Target, the bacterial decarboxylase NovR: MNANVDNLRDIPSLRHQAGESEWTARVDLAAAYRLAHEYGWADSIYNHISMRVPDEPNYFLIKAHELLYNEVSASNLVKVDMTQKDVDESVHVNRPGFTLHGGLLKDRKDVNCCYHTHIPACIAVANQTDGLLPVSQTAMRFIGDIGYHDYEGITENLEERTRIASNIGDKNVLLMRNHGVVTCGKSVRDAFVRMRDIADACELQLRLQATGAKFSLPSEEVLKTYKAQRKSHDSGRGSADWPGFLRRLDQIDPSYKD

Starting nanobody: QVQLVESGGGLVQAGGSLRLSCAVSGRTFSIFAMGWFRQAPGKEREFVAGISGNGRSTYVADSAKGRFTISRDNAKNSVYLQMDSLKPEDTALYYCAASLIHWARIPTPPKHYNYWGQGTQVTVSS

This is the structural model for those sequences.
């Protein structure tokens, strides 16, 4: 038995030790891990979701490497100084997780949450030459907001993390060919909704392609019109439904708030 | 209710050694990152050394590097600061501190530590 895992699962609450804004961020991030578990997006102990600490912008929160997604709580999240060159591997964060999430958050001050999964539909579409096509209104949301990153092997290469940051640029989604997907958000809620929506868009595209039929795509003029309309309609996206997701988690297992 | 009690301070000549101890009461000692801080009169409290909950990772401030060693004995709920080659500049009130937050690297700002002892005086004479 790994004694570190048992200690992480049975720790005192930080509810009264963390600042109020940090505690709220911790609860939201823990909820995102639990939702990822419920949606089947977890890959054992691998991959991560990260959240910038609101009152300490050079710090972020992330899952301890040893935990499964359904073992994450607000209190057992690891706090990381993203300005440091390296992490101490004996204290629960692996180097690839630190490098990817720390690099993206350090480069993108407008981003507070980075969300990474290996959702098969997203991998499949990322592997297509044309990537995500505007086959639905959900997919149209992402056109012009997706970066693409070519597969470079099983990475422990820190230089790849810099190329990842360059390939996503100022966009909010990165489709990693043969690998996975990253979404970015101003909040955990924003990054989660983007992950759900990109996964749904990719799934629909695969279903359409499986028919073997040609399918209709909107013109460039229609896409420009939609982009203008989207800017005015995207205010508050996800804000109304986040409390509902939290109520769902409370019914399943409220321990994410521990 | 976590209480931290430091001991082992005193008067020592320059070049001498002292070992500070910090006894920790409370349940979950092995999860705390522990630190030693010091404060000289008229100065701000400064980080001296820190150690992770499992004891595998340590960090010592540049001013004490090579001279001070931090260790812990989780069976005895204790943290130690071995101070060798002491200098008059090391004269200060030394505090033991604990953090409940799980850190990827031992924190150095005092604001990241939740519990503090009362301090033990170390005086290094010329």

The site combines the target's N-terminal loop, including L8, I11, P12 and L14, with a strand running through V78, K79 and V80. Nearby lie Y59, E56 and a stretch from Q84 to V93. The nanobody's CDR3 meets the strand, where H102 and A104 form backbone hydrogen bonds with target K79, while CDR1 touches the N-terminal loop and CDR2 sits near target S90. Numbering is sequential along each chain and follows no antibody scheme. All structures and effects described here are computed, and none has been confirmed by experiment.

The first candidate, R105Y/N114E, gives a large predicted loss against the starting design. R105 in CDR3 packs on target Q84, whereas N114 only grazes Q17. The candidate has no reliable pose, but a rigid ring may suit this polar, acidic edge less well than a flexible cation.

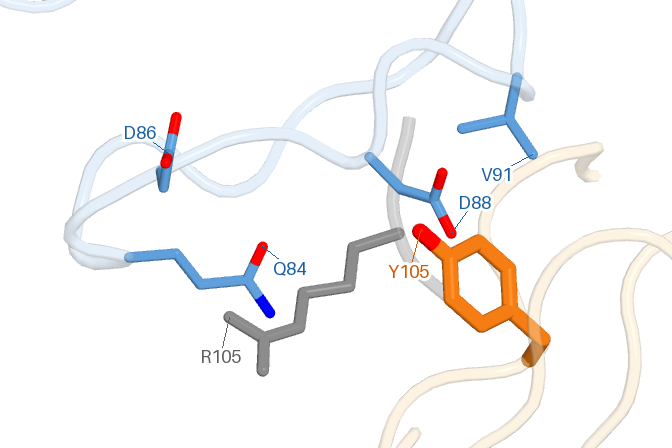
R105Y is laid onto the earlier pose near Q84, D86 and D88, with the old side chain gray, the new one orange and target residues blue. These views use one predicted model apiece and draw its polar contacts as dashes; some don't hold up in repeat predictions, and the text doesn't count them.

T28I/N54H is a poorer predicted binder than the start. T28 in CDR1 rests on target P12, and N54 in CDR2 hydrogen-bonds to the backbone of target S90. Either larger replacement could disturb its contact, though the modelled placement is too uncertain to tell.

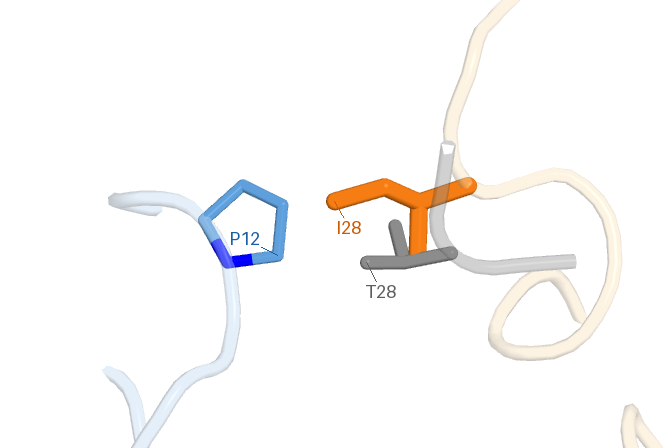
T28I is shown with target P12.

For K111Y/H112E, the predicted effect is strongly negative. In CDR3, K111 lies near target E56, and H112 hydrogen-bonds to that residue while packing on Y59. No dependable pose emerges. Removing a positive charge and adding a negative one beside a glutamate plausibly causes repulsion.

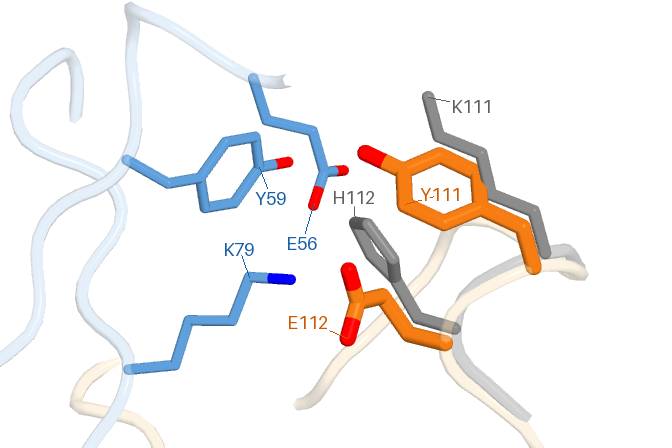
H112E and K111Y are laid onto the earlier pose beside target E56, Y59 and K79.

F32N/H102V brings a large predicted gain and becomes the best design so far. Position 32 in CDR1 has no steady contact before or after. V102 keeps the backbone bond to target K79 and the packing on L8 and V78, trading I11 and N76 for H92. A104 gains a backbone bond to target V91, and R27 replaces T28 on P12. Valine's compact, strand-favoring shape may seat CDR3 more snugly, although F32N could contribute indirectly.

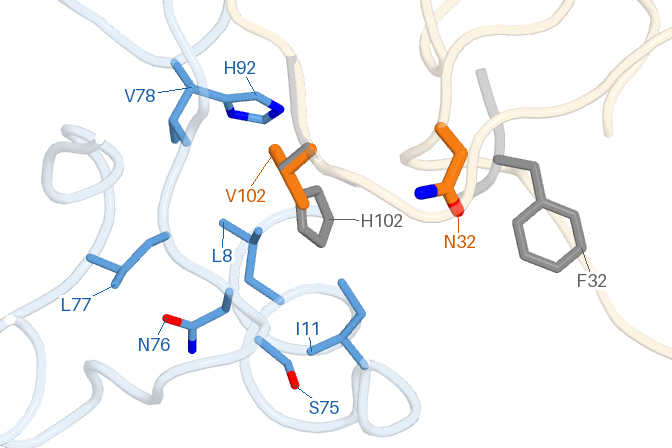
H102V and F32N are shown with target residues including L8, V78 and H92.

With both mutations carried forward, L100Y/P109F leaves predicted binding essentially unchanged and is not kept. Tyrosine packs on target L14 and Q17 as leucine does, and position 109 still only brushes Y59. H112 loses a hydrogen bond to target Y59. The extra aromatic bulk appears tolerated but unproductive.

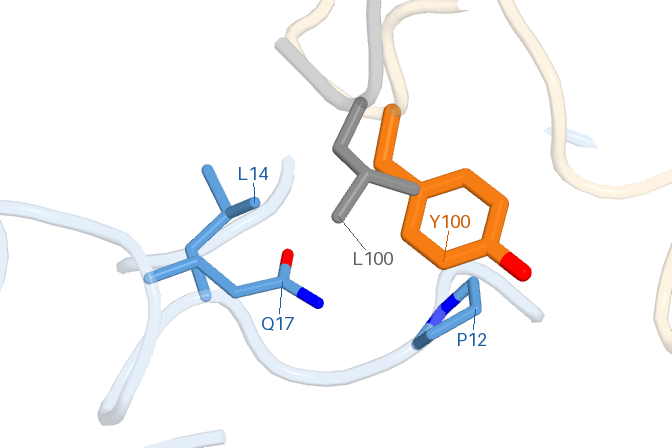
L100Y is shown with target P12, L14 and Q17.

I31V/A104F is expected to be a much weaker binder than the best design so far. I31 packs on target N7, L8 and H92, while A104 touches V80 and bonds through its backbone to K79 and V91. The candidate cannot be placed reliably. Such close backbone pairing probably leaves little room for a phenyl ring.

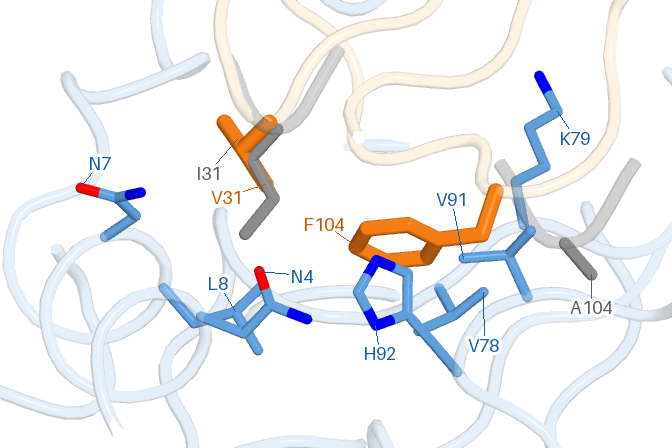
A104F and I31V are laid onto the earlier pose near target L8, K79, V91 and H92.

A large predicted loss follows from S30T/L100G. Position 30 gives up a marginal contact with target N7, and glycine loses the leucine's packing on L14 and Q17. The nanobody shifts, breaking the salt bridge from K111 to target E56 and the bond from H112 to Y59. A substantial side chain at 100 may help brace CDR3.

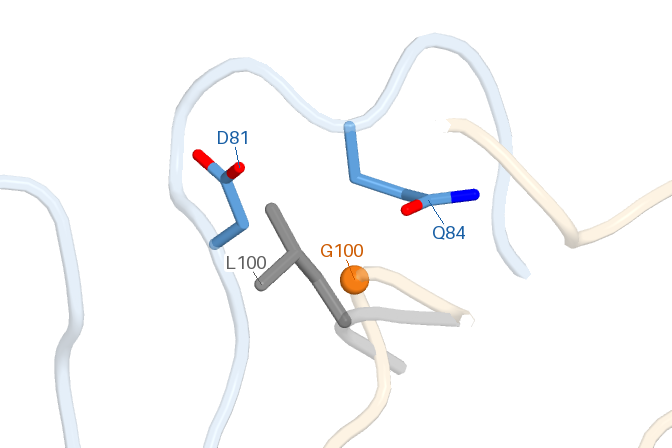
L100G is shown with target D81 and Q84, with the old binder laid onto the new pose.

W103E/A104W is a far poorer predicted binder. W103 ordinarily lies against target Y59 and K79, and glutamate removes that broad nonpolar surface just as tryptophan crowds the neighboring position. Either could explain the lack of a credible pose.

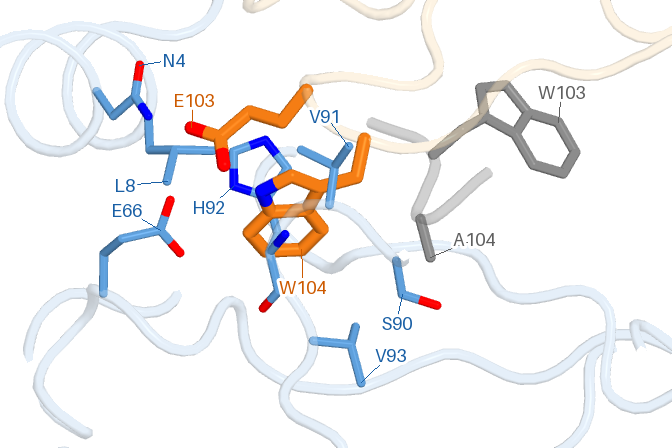
A104W and W103E are laid onto the earlier pose near target L8, S90, V91 and H92.

The predicted effect of I31A/R105K is about neutral, so the best design so far stands. Alanine still reaches target N7 and L8, though not H92. R105 packs on target Q84, D86, E89 and S90 and bonds to the D86 backbone, whereas lysine only skims Q84 and E89. The K111 salt bridge also goes, while the S30 backbone gains a bond to target N7. That bond and the retained charge at 105 may soften the losses.

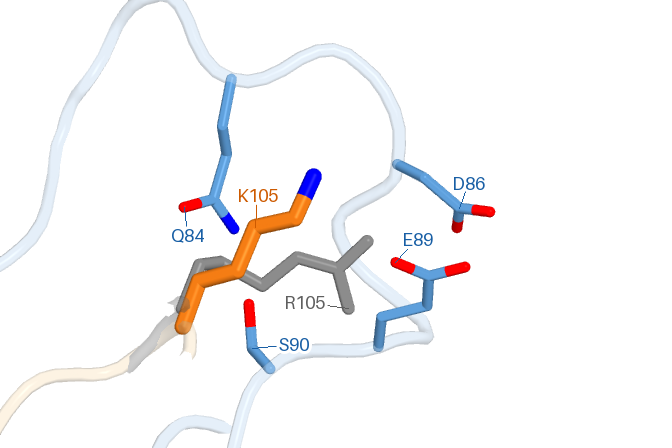
R105K is shown with target Q84, D86, E89 and S90.

V102L/A104L produces a large predicted loss. Both mutations enlarge residues whose backbones bond to target K79, and the pose becomes uncertain. The added bulk may hold CDR3 away from the strand, even though leucine is hydrophobic like the neighboring target L8, V78 and V80.

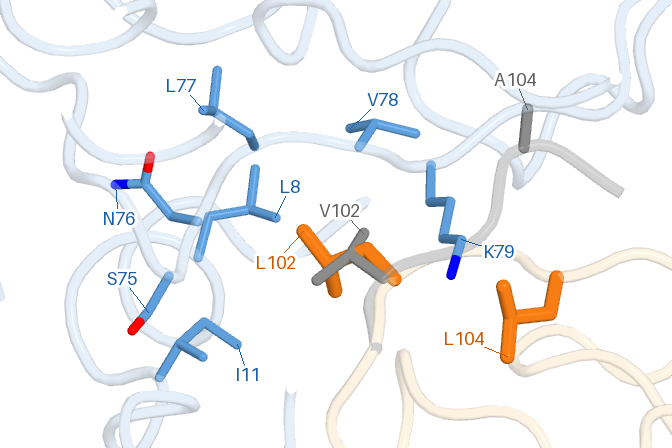
V102L and A104L are shown with target residues including L8, V78 and K79.

I31D/S57T is expected to be a weaker binder. Aspartate loses the isoleucine's contacts with target N7, L8 and H92, and position 57 in CDR2 drifts from its faint contact with E89 and V91. R105 also leaves target S90. Since alanine is tolerated at 31, the trouble may be charge more than size.

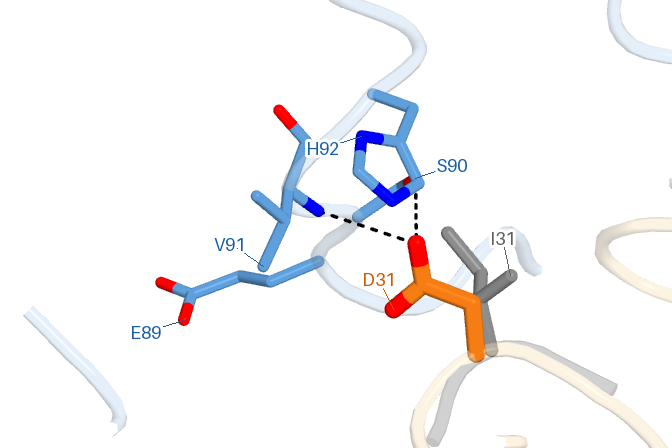
I31D is shown with target E89, S90, V91 and H92, with the old binder laid onto the new pose.

R27K/R105F has a strongly negative predicted effect. Lysine loses R27's contact with target P12, and phenylalanine abandons the polar patch around D86 and E89, merely brushing V80, D81 and V91. The pose moves, and A104 loses its bond to target V91. Together with the earlier tyrosine, this suggests that aromatic rings suit position 105 poorly.

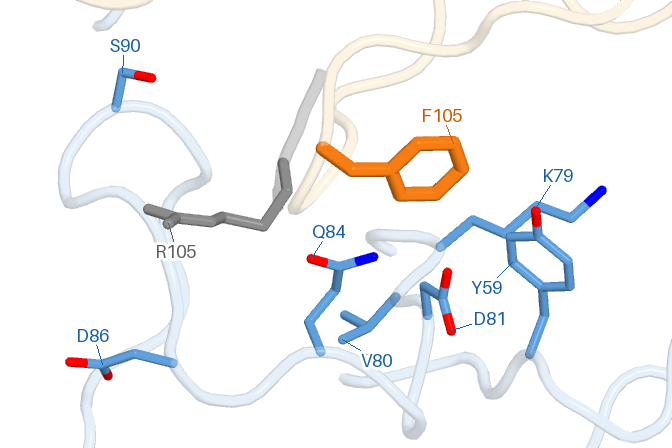
R105F is shown with target residues including V80, D81, Q84 and D86.

R27G/V102T is a poorer predicted binder. Glycine gives up target P12. Threonine keeps the backbone bond to target K79 and the packing on V78 and H92, but both it and I31 lose L8. Swapping a methyl for a hydroxyl may weaken this nonpolar cluster, though the two mutations cannot be separated.

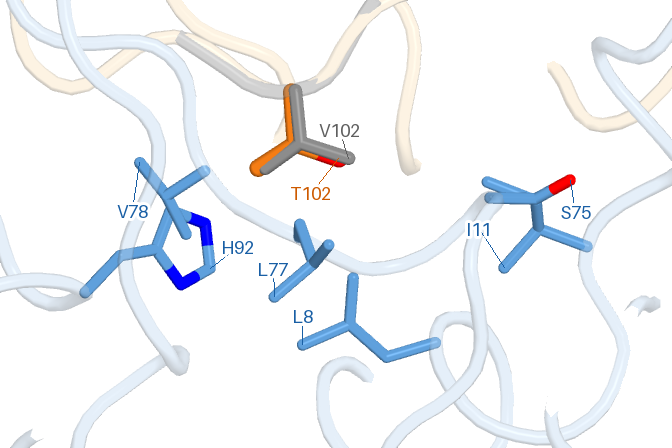
V102T is shown with target residues including L8, V78 and H92.

With A104I/Y115I, the predicted loss is large. Y115, at the end of CDR3, has only a glancing contact with target Q17, so crowding at 104 is the likelier reason that no convincing pose is found. Every enlargement of A104 has fared this way, although each came with another mutation.

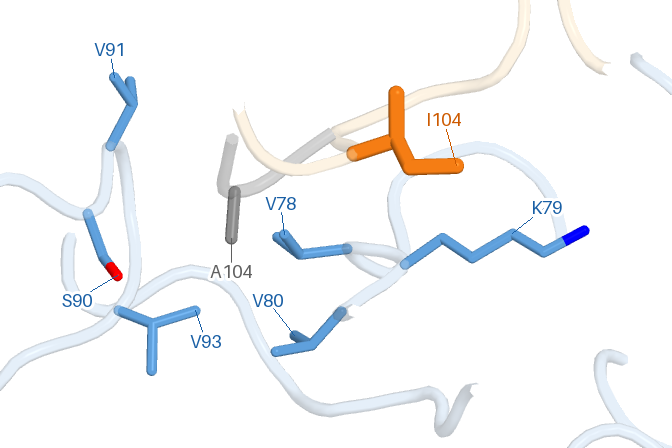
A104I is laid onto the earlier pose among target residues including K79, V80 and V91.

L100Y/W103L gives no clear predicted gain or loss and is set aside. The nanobody repositions, with Y100 adding a hydrogen bond to target E22 and packing on K79. L103 leaves target Y59 and K79 for a patch that includes V80, V87, V93 and F98. These new contacts may offset the loss of I31's packing on target N7 and L8 and of A104's bond to V91.

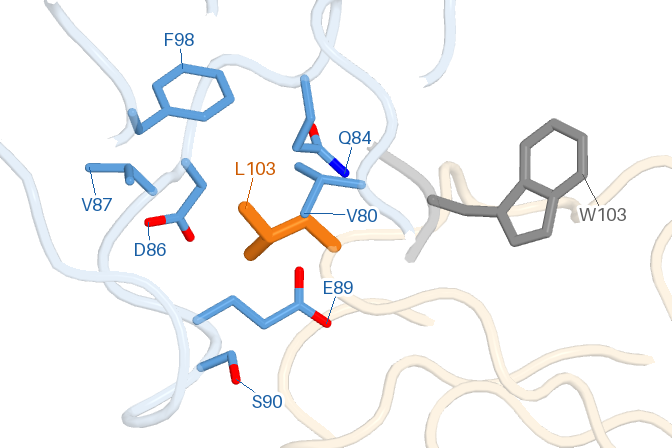
W103L is shown with target residues including V80, V87 and F98, with the old binder laid onto the new pose.

F29S/G53A is a better predicted binder and is adopted. Neither original residue has a steady target contact. A53 in CDR2 now packs its methyl on target V5, and S29 in CDR1 lightly touches P12. S30 takes over from R27 on target P12, I31 leaves N7 and L8, and R105 gains a salt bridge with E89. The benefit may come from the new packing, the rearranged CDR1 or both.

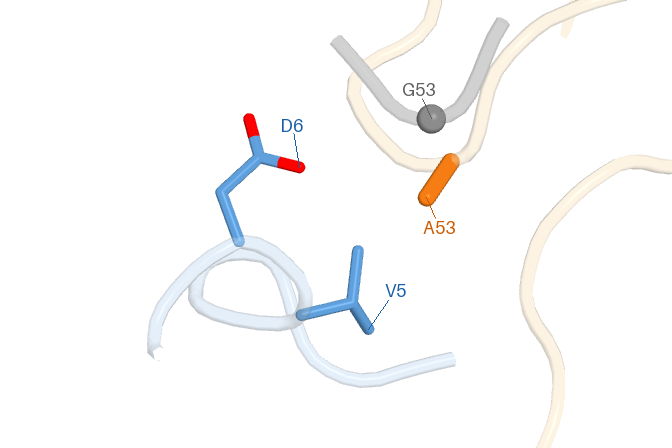
G53A is shown with target V5 and D6.

The best design overall carries F29S/F32N/G53A/H102V and is expected to be a much stronger binder than the start, with a confidently modelled interface. Its framework and CDR1 also contact target M1, although a chain end may be more mobile than the model implies.

Final nanobody: QVQLVESGGGLVQAGGSLRLSCAVSGRTSSINAMGWFRQAPGKEREFVAGISANGRSTYVADSAKGRFTISRDNAKNSVYLQMDSLKPEDTALYYCAASLIVWARIPTPPKHYNYWGQGTQVTVSS

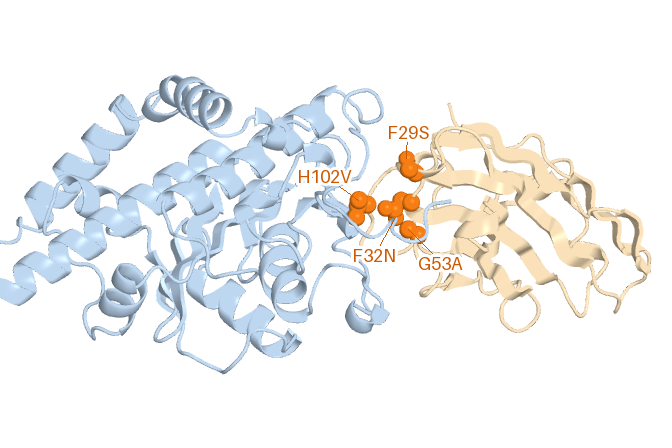
The final complex shows the target in pale blue and the binder in pale orange, with side chains that differ from the start as orange spheres.

The predictions favor a CDR3 that lies close against the target strand, with backbone bonds from binder positions 102 and 104 to target K79 and from 104 to V91. This fit appears to call for compact, nonpolar valine at 102 and small alanine at 104. Around that core, they favor leucine or tyrosine at 100, a hydrophobic residue at 103, a positive side chain at 105 near target E89, and K111 and H112 facing target E56. Alanine at 53, together with serine at 29, suits the target's N-terminal loop. As inferred from paired mutations, the choices to avoid are bulk at 104, aromatic rings at 105, glycine at 100, threonine at 102, and negative charge at 31, 103 or 112.